Student: The target is a DUF4406 domain-containing protein from Oribacterium, or possibly one domain of it: MDIYISQPMEGREKAECDKELANVATALEKEYKNKRIGFFFRTCTDDRYLKMFDFFRNVFFLGESKAVYFVDGWEKDKLCRIEREICETFNLNIIKSK

The starting minibinder has 79 residues: MDLEEIFEKAPDIIESPDDDNADEFAELLKELAKNNGGKESLREIAEDFFYLIAEESDDDDEVSELYREFLEYMNSVEQ

Predicted structure:
Amino acid sequence: MDIYISQPMEGREKAECDKELANVATALEKEYKNKRIGFFFRTCTDDRYLKMFDFFRNVFFLGESKAVYFVDGWEKDKLCRIEREICETFNLNIIKSK
Amino acid sequence: MDLEEIFEKAPDIIESPDDDNADEFAELLKELAKNNGGKESLREIAEDFFYLIAEESDDDDEVSELYREFLEYMNSVEQ
């Protein structure tokens, strides 16, 4: 089962986000016994088109996922909020960690 | 609202999202969904945006390579 993880990254260091993502992925694997989990991350580029490419790649991954998981703090991250609206608009399966 | 209009607005929203433009962007995606429905329309929306990105940046080798890699991935998922 592919799970898309919507992780708040605004104002955070990459190393912190990477560690958090690994911990979330491990917890989800134990809970659902799934083979792989989809990831979302921001690039550090100022290139307009690379930022757009990454965003719409993540839109594609949302569409391919079986479930979407929102990491704590997503309500304050604007890109996570956009992904939340996409999930609600397109009726994607939003899960919560137990 | 059509795909080109969203394409022209999306960079500013993605780069500097705020409460108002995030809601506006979600509403634009809703309008596209009315014509396409379900999760399959997300794939089609994303494909259409990738094509536009590649066309607008055809002098950028890095973007062109990412587009080719993504097309390969999409084809492998479709089977």

How does it sit?

Tutor: Every structure and binding outcome here is a computational prediction, not a measurement. Four binder helices meet a largely helical, hydrophobic face. Helix 1 lies against target M52, F55 and F56, helix 2 against I82, I86 and F90, helix 3 across V59, F60, F56 and Y49, and helix 4 against L50, F53 and F61. Binder D19 and R43 form salt bridges with target R81 and E64. This design is our template until a mutant improves on it.

Student: What does D19R+R43V+V63T+Y73W do to the binder?

Tutor: Predicted binding is weaker, and the mutant cannot be placed reliably, so its contacts are unknown. D19R and R43V remove the charges behind both those salt bridges, a plausible cost, though the helix 4 edits may contribute.

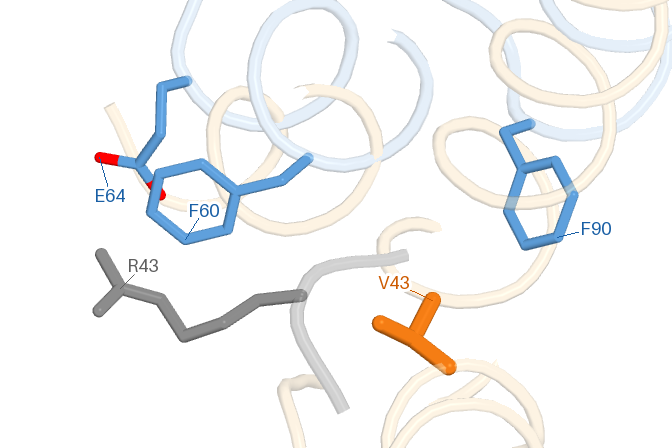
R43V near target F60, E64 and F90, overlaid on the template's pose, with the old side chain gray, the new one orange and target residues blue. Throughout, dashed lines are the polar contacts of just the one model drawn; a bond that most other predictions lack is treated as absent in the text.

Student: And I13V, in helix 1?

Tutor: Predicted binding is essentially unchanged, so I13 stays. Isoleucine only grazes target I82, and valine grazes I82 and L79. So peripheral a position probably has little use for the extra carbon.

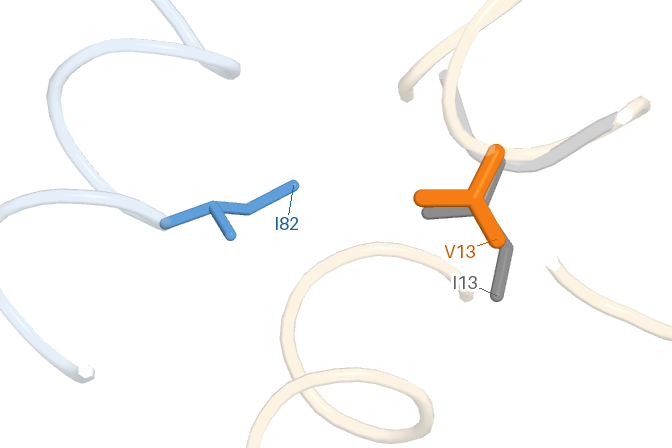
I13V beside target I82.

Student: How about A26G+K30Q+A33P+S41F?

Tutor: It is predicted to bind much more weakly, with no dependable placement. Binder A26, K30 and A33 rest on target E85, T89 and F90 in the template. Glycine and proline tend to destabilize helices, so helix 2 may suffer.

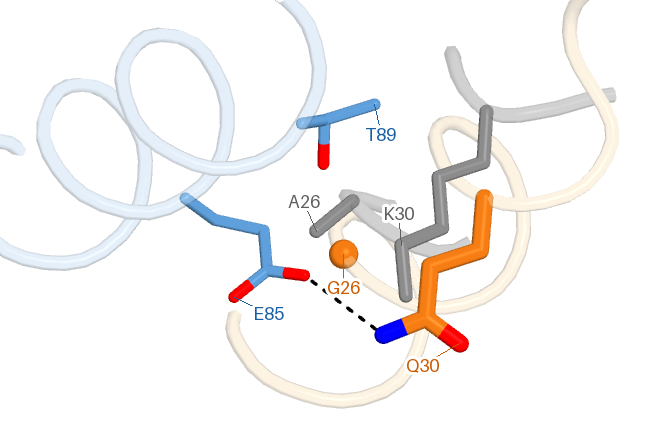
K30Q and A26G with target E85 and T89.

Student: What about F25A+S41A+F50L+V63Y?

Tutor: Predicted binding is weaker, and the pose is uncertain. Binder F25 covers target F55, F56 and I82, while F50 covers F53, F56 and R57. Shrinking both could leave hydrophobic surface unfilled, though neither edit is isolated.

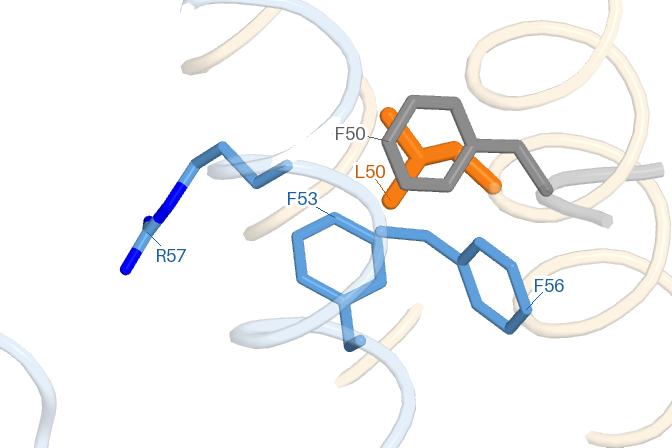
F50L with target F53, F56 and R57.

Student: And E8D+Y73F?

Tutor: Predicted binding holds level, and neither edit is kept. Position 8 has no lasting target contact either way. At 73, both rings lie against target F61, suggesting the hydroxyl adds little.

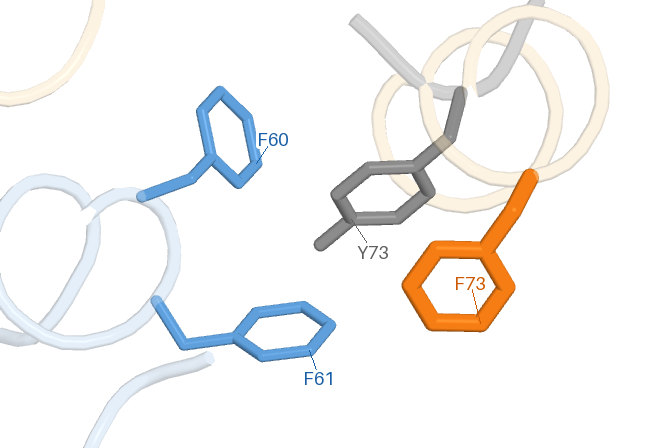
Y73F beside target F60 and F61.

Student: What happens with I14L+P17Q+S41Y+F50E?

Tutor: Predicted binding is far weaker, and no trustworthy pose emerges. F50E puts a charge where a ring meets target F53 and F56, which is probably costly. The mutant also changes binder I14, against target M52 and F55, and loop residue P17, against K78 and L79.

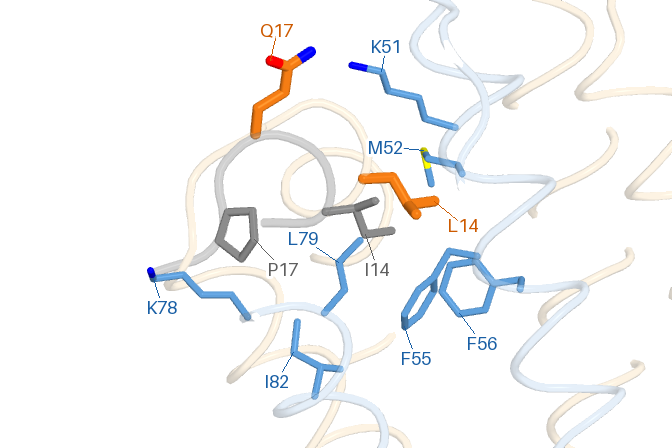
I14L and P17Q overlaid on the template's pose, near target M52, F55, K78 and L79.

Student: And L29F+L42S+A46L+E56K?

Tutor: This mutant is predicted to bind far more weakly, and its position is unresolved. Binder L42 nestles among target V59, G63, I86, F90 and L92, a nonpolar patch that serine would fill poorly. Leucine at 46 might also crowd target V59 and F60.

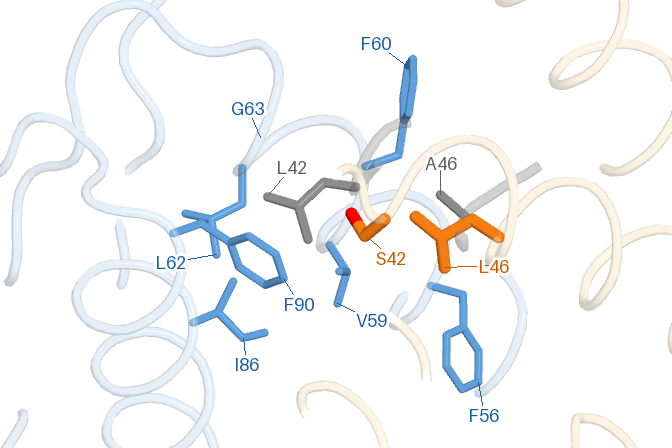
L42S and A46L among target V59, F60, I86 and F90.

Student: What does D19E+F49H give?

Tutor: Weaker predicted binding, without a reliable pose. Glutamate keeps the charge that pairs with target R81 but lengthens its reach. Histidine is more polar than the phenylalanine lying on target F56. Either could matter.

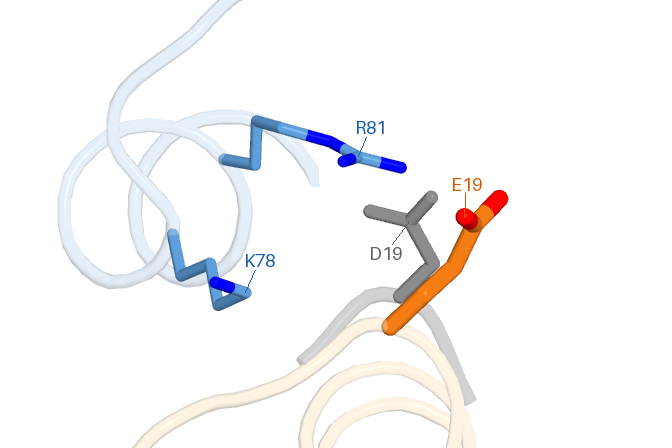
D19E near target K78 and R81.

Student: How does E8Q+A26Y+F50W+L66Q fare?

Tutor: It is predicted to bind more weakly, and where it sits is unclear. Larger rings may not fit at 26, against target E85, or at 50, among target F53, F56 and R57. L66Q also sets a polar group beside target F53.

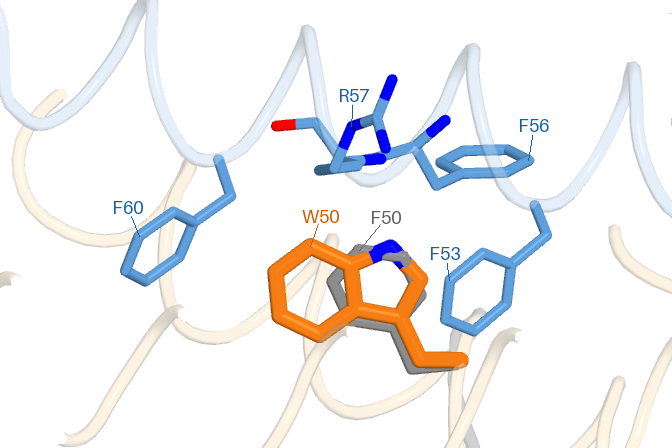
F50W with target F53, F56, R57 and F60.

Student: And I14Q+E15Y+E62S+V77T?

Tutor: Predicted binding is weaker, with the placement in doubt. I14Q brings an amide to the greasy target M52 and F55, a possible mismatch, and E62S shortens a side chain resting on target L50. The other two positions only brush the target.

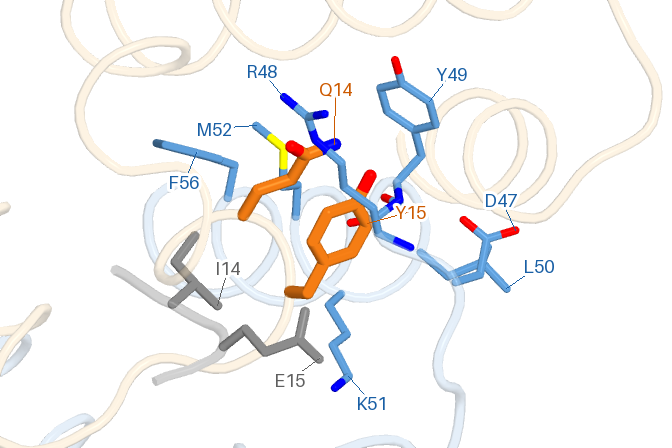
I14Q and E15Y overlaid on the template's pose, near target R48, K51, M52 and F56.

Student: What about E8N+E15K+K30F+F49Y?

Tutor: Predicted binding is much weaker, and the mutant has no settled pose. E15K puts a positive charge near target K51, K30F puts a ring by target T89, and F49Y adds a hydroxyl by target F56. Their effects cannot be separated.

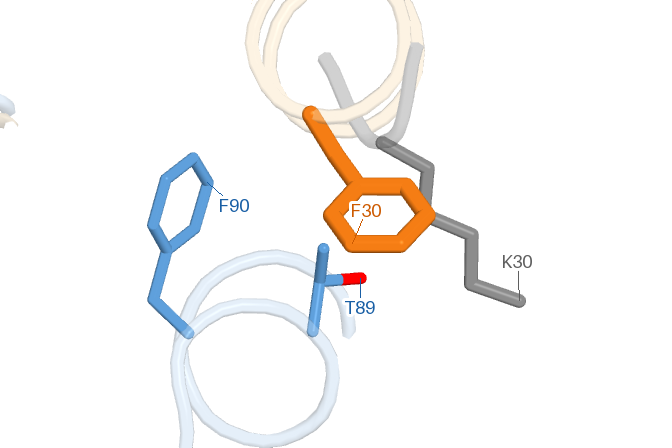
K30F overlaid on the template's pose, beside target T89 and F90.

Student: And L66A, in helix 4?

Tutor: Predicted binding is stronger, and this becomes the template. Alanine still touches target F53. Meanwhile binder F50 gains target F60, and binder E62 loses target L50. The smaller side chain may let the neighboring aromatic rings settle better.

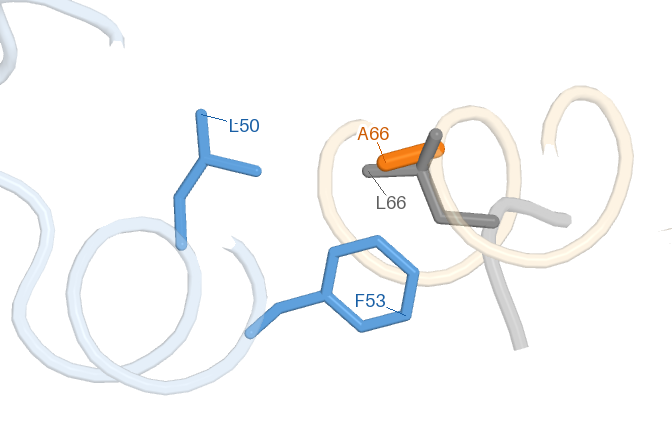
L66A beside target L50 and F53.

Student: What does F25Y+K39L do?

Tutor: It is predicted to bind far more weakly, with no credible placement. Binder K39 hydrogen-bonds to the backbone of target S65, which leucine's side chain cannot do. F25Y also adds a polar hydroxyl near target F55.

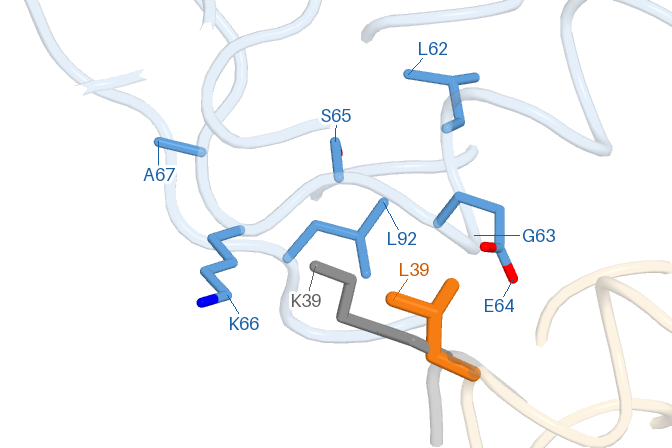
K39L overlaid on the template's pose, near target G63, S65 and L92.

Student: And K39T+L42Y+A46Y+E47K, all in helix 3?

Tutor: Much weaker binding is predicted, and the pose is undetermined. Threonine probably cannot reach the target S65 backbone, and two tyrosines may overfill the space by target V59 and F60. E47K also reverses a charge beside target F60.

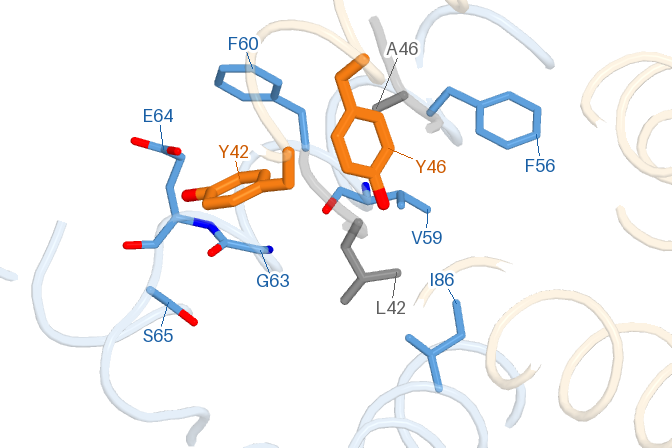
L42Y and A46Y overlaid on the template's pose, near target V59, F60, G63 and I86.

Student: How about A33F?

Tutor: Predicted binding is weaker. Alanine touches target F90, and phenylalanine reaches I86 as well. Elsewhere, salt bridges appear, while binder E47 loses target F60 and binder I53 loses target Y49. The ring may shift the binder, but the contacts do not clearly explain the result.

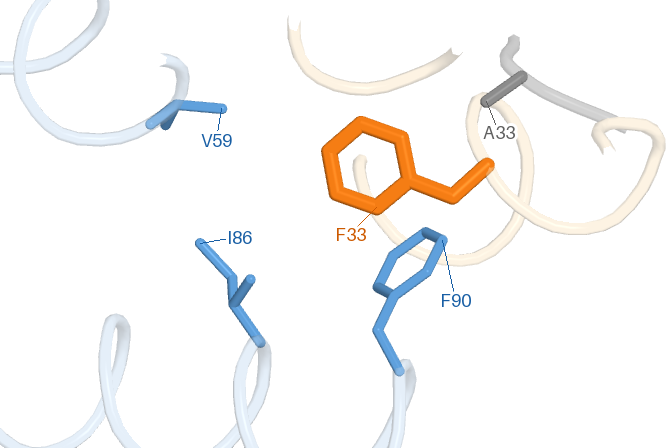
A33F with target V59, I86 and F90.

Student: And E15D+D23Y+F49R+V63T?

Tutor: The mutant is predicted to bind much more weakly and cannot be positioned with confidence. F49R sets a charge against target F56, and V63T adds polarity by target Y49 and L50. Shortening binder E15 could also strain its current salt bridge with target K51.

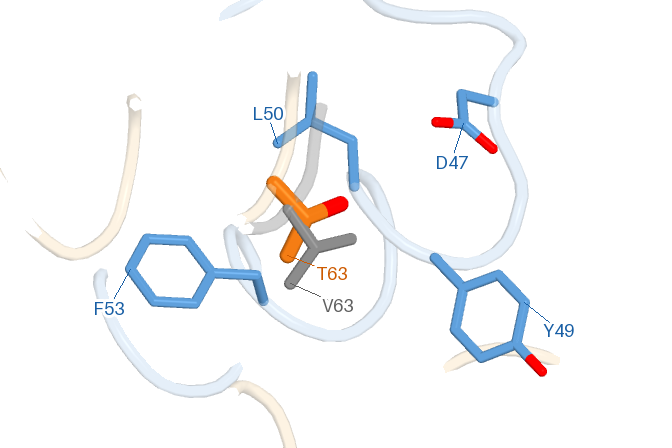
V63T near target D47, Y49, L50 and F53.

Student: What happens with K9E+D23G+F25M+Y67I?

Tutor: It is predicted to bind more tightly, so all four edits enter the template. D23G removes a negative charge near target E85, probably easing repulsion. Binder M25 touches target F55 and I82, where F25 in the preceding template reaches only F55. Binder I67 keeps the contact with target F53, and position 9 stays clear of the target. No single edit can claim the gain.

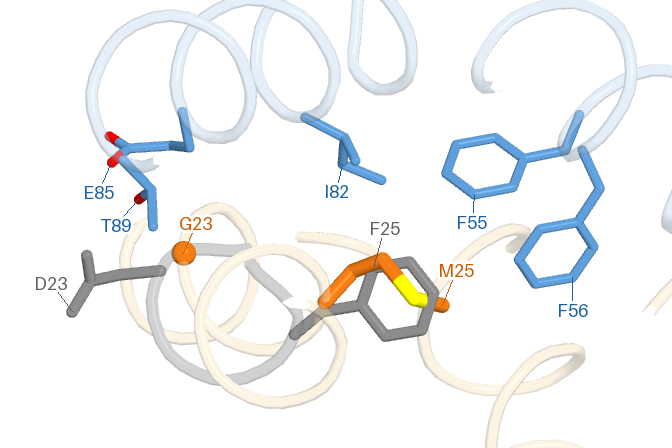
F25M and D23G with target F55, F56, I82 and E85.

Student: And I45F+F49M?

Tutor: Predicted binding is stronger, and both edits join the template. Binder I45 has no lasting target contact in the preceding template, whereas F45 reaches target F56, which M49 also touches. Flexible methionine may make room for the new ring, though the edits are only seen together.

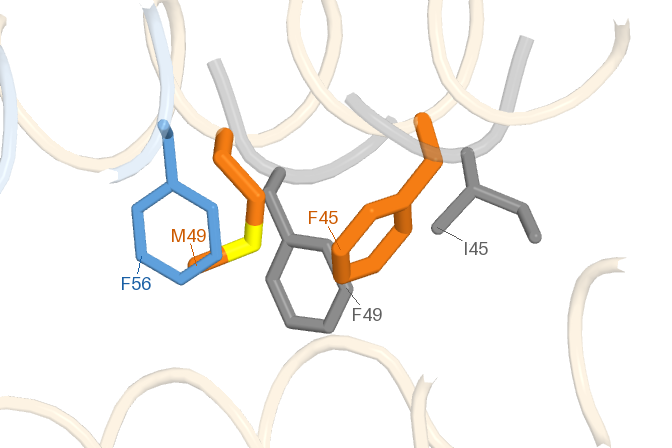
F49M and I45F around target F56.

Student: What about M25S+K39Q?

Tutor: Predicted binding is far weaker. Serine keeps target I82 but loses F55. Glutamine retains lysine's hydrogen bonds to the backbone of target G63 and S65 and adds L62, but gives up the charge and the contact with target F90. Lost hydrophobic cover may outweigh the added bonding, though either edit could be responsible.

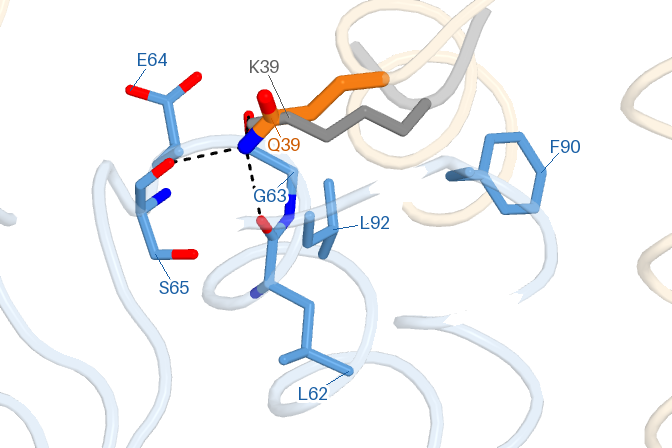
K39Q with target L62, G63, S65, F90 and L92.

Student: Which design comes out best overall?

Tutor: The template carrying K9E+D23G+F25M+I45F+F49M+L66A+Y67I. It is predicted to bind far more tightly than the start, with a confidently modelled interface.

Its sequence is: MDLEEIFEEAPDIIESPDDDNAGEMAELLKELAKNNGGKESLREFAEDMFYLIAEESDDDDEVSEAIREFLEYMNSVEQ

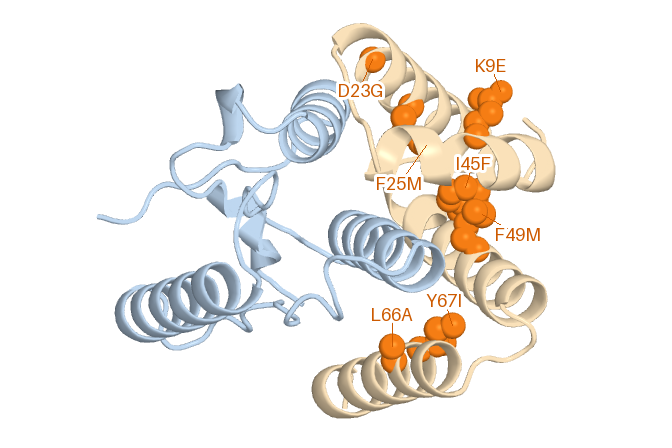
The final complex, with the target pale blue, the binder pale orange and the side chains that differ from the start as orange spheres.

Student: So what does this target want from a binder?

Tutor: The predictions favor well-fitted nonpolar cover of its hydrophobic face. Binder F45, M49 and F50 gather around target F56, while I14, M25 and L29 cover target F55. Binder L42 meets target V59, F50 and F70 span target F53 and F60, and tyrosine or phenylalanine at 73 meets target F61. Alanine is favored at binder 66 and, over phenylalanine, at 33.

Around the rim, the favored design keeps binder K39 against the target backbone and pairs binder E15, D19, K30 and R43 with target R48, R81, E85 and E64. It also drops the acid at 23, near target E85.

The predictions argue against polar or charged side chains at binder 14, 25, 42, 49 and 50, added bulk at 26 and 46, proline within helix 2, and replacing K39. Those cautions come from combined edits, mostly with uncertain poses, so they are less secure than the single-edit lessons at 33 and 66.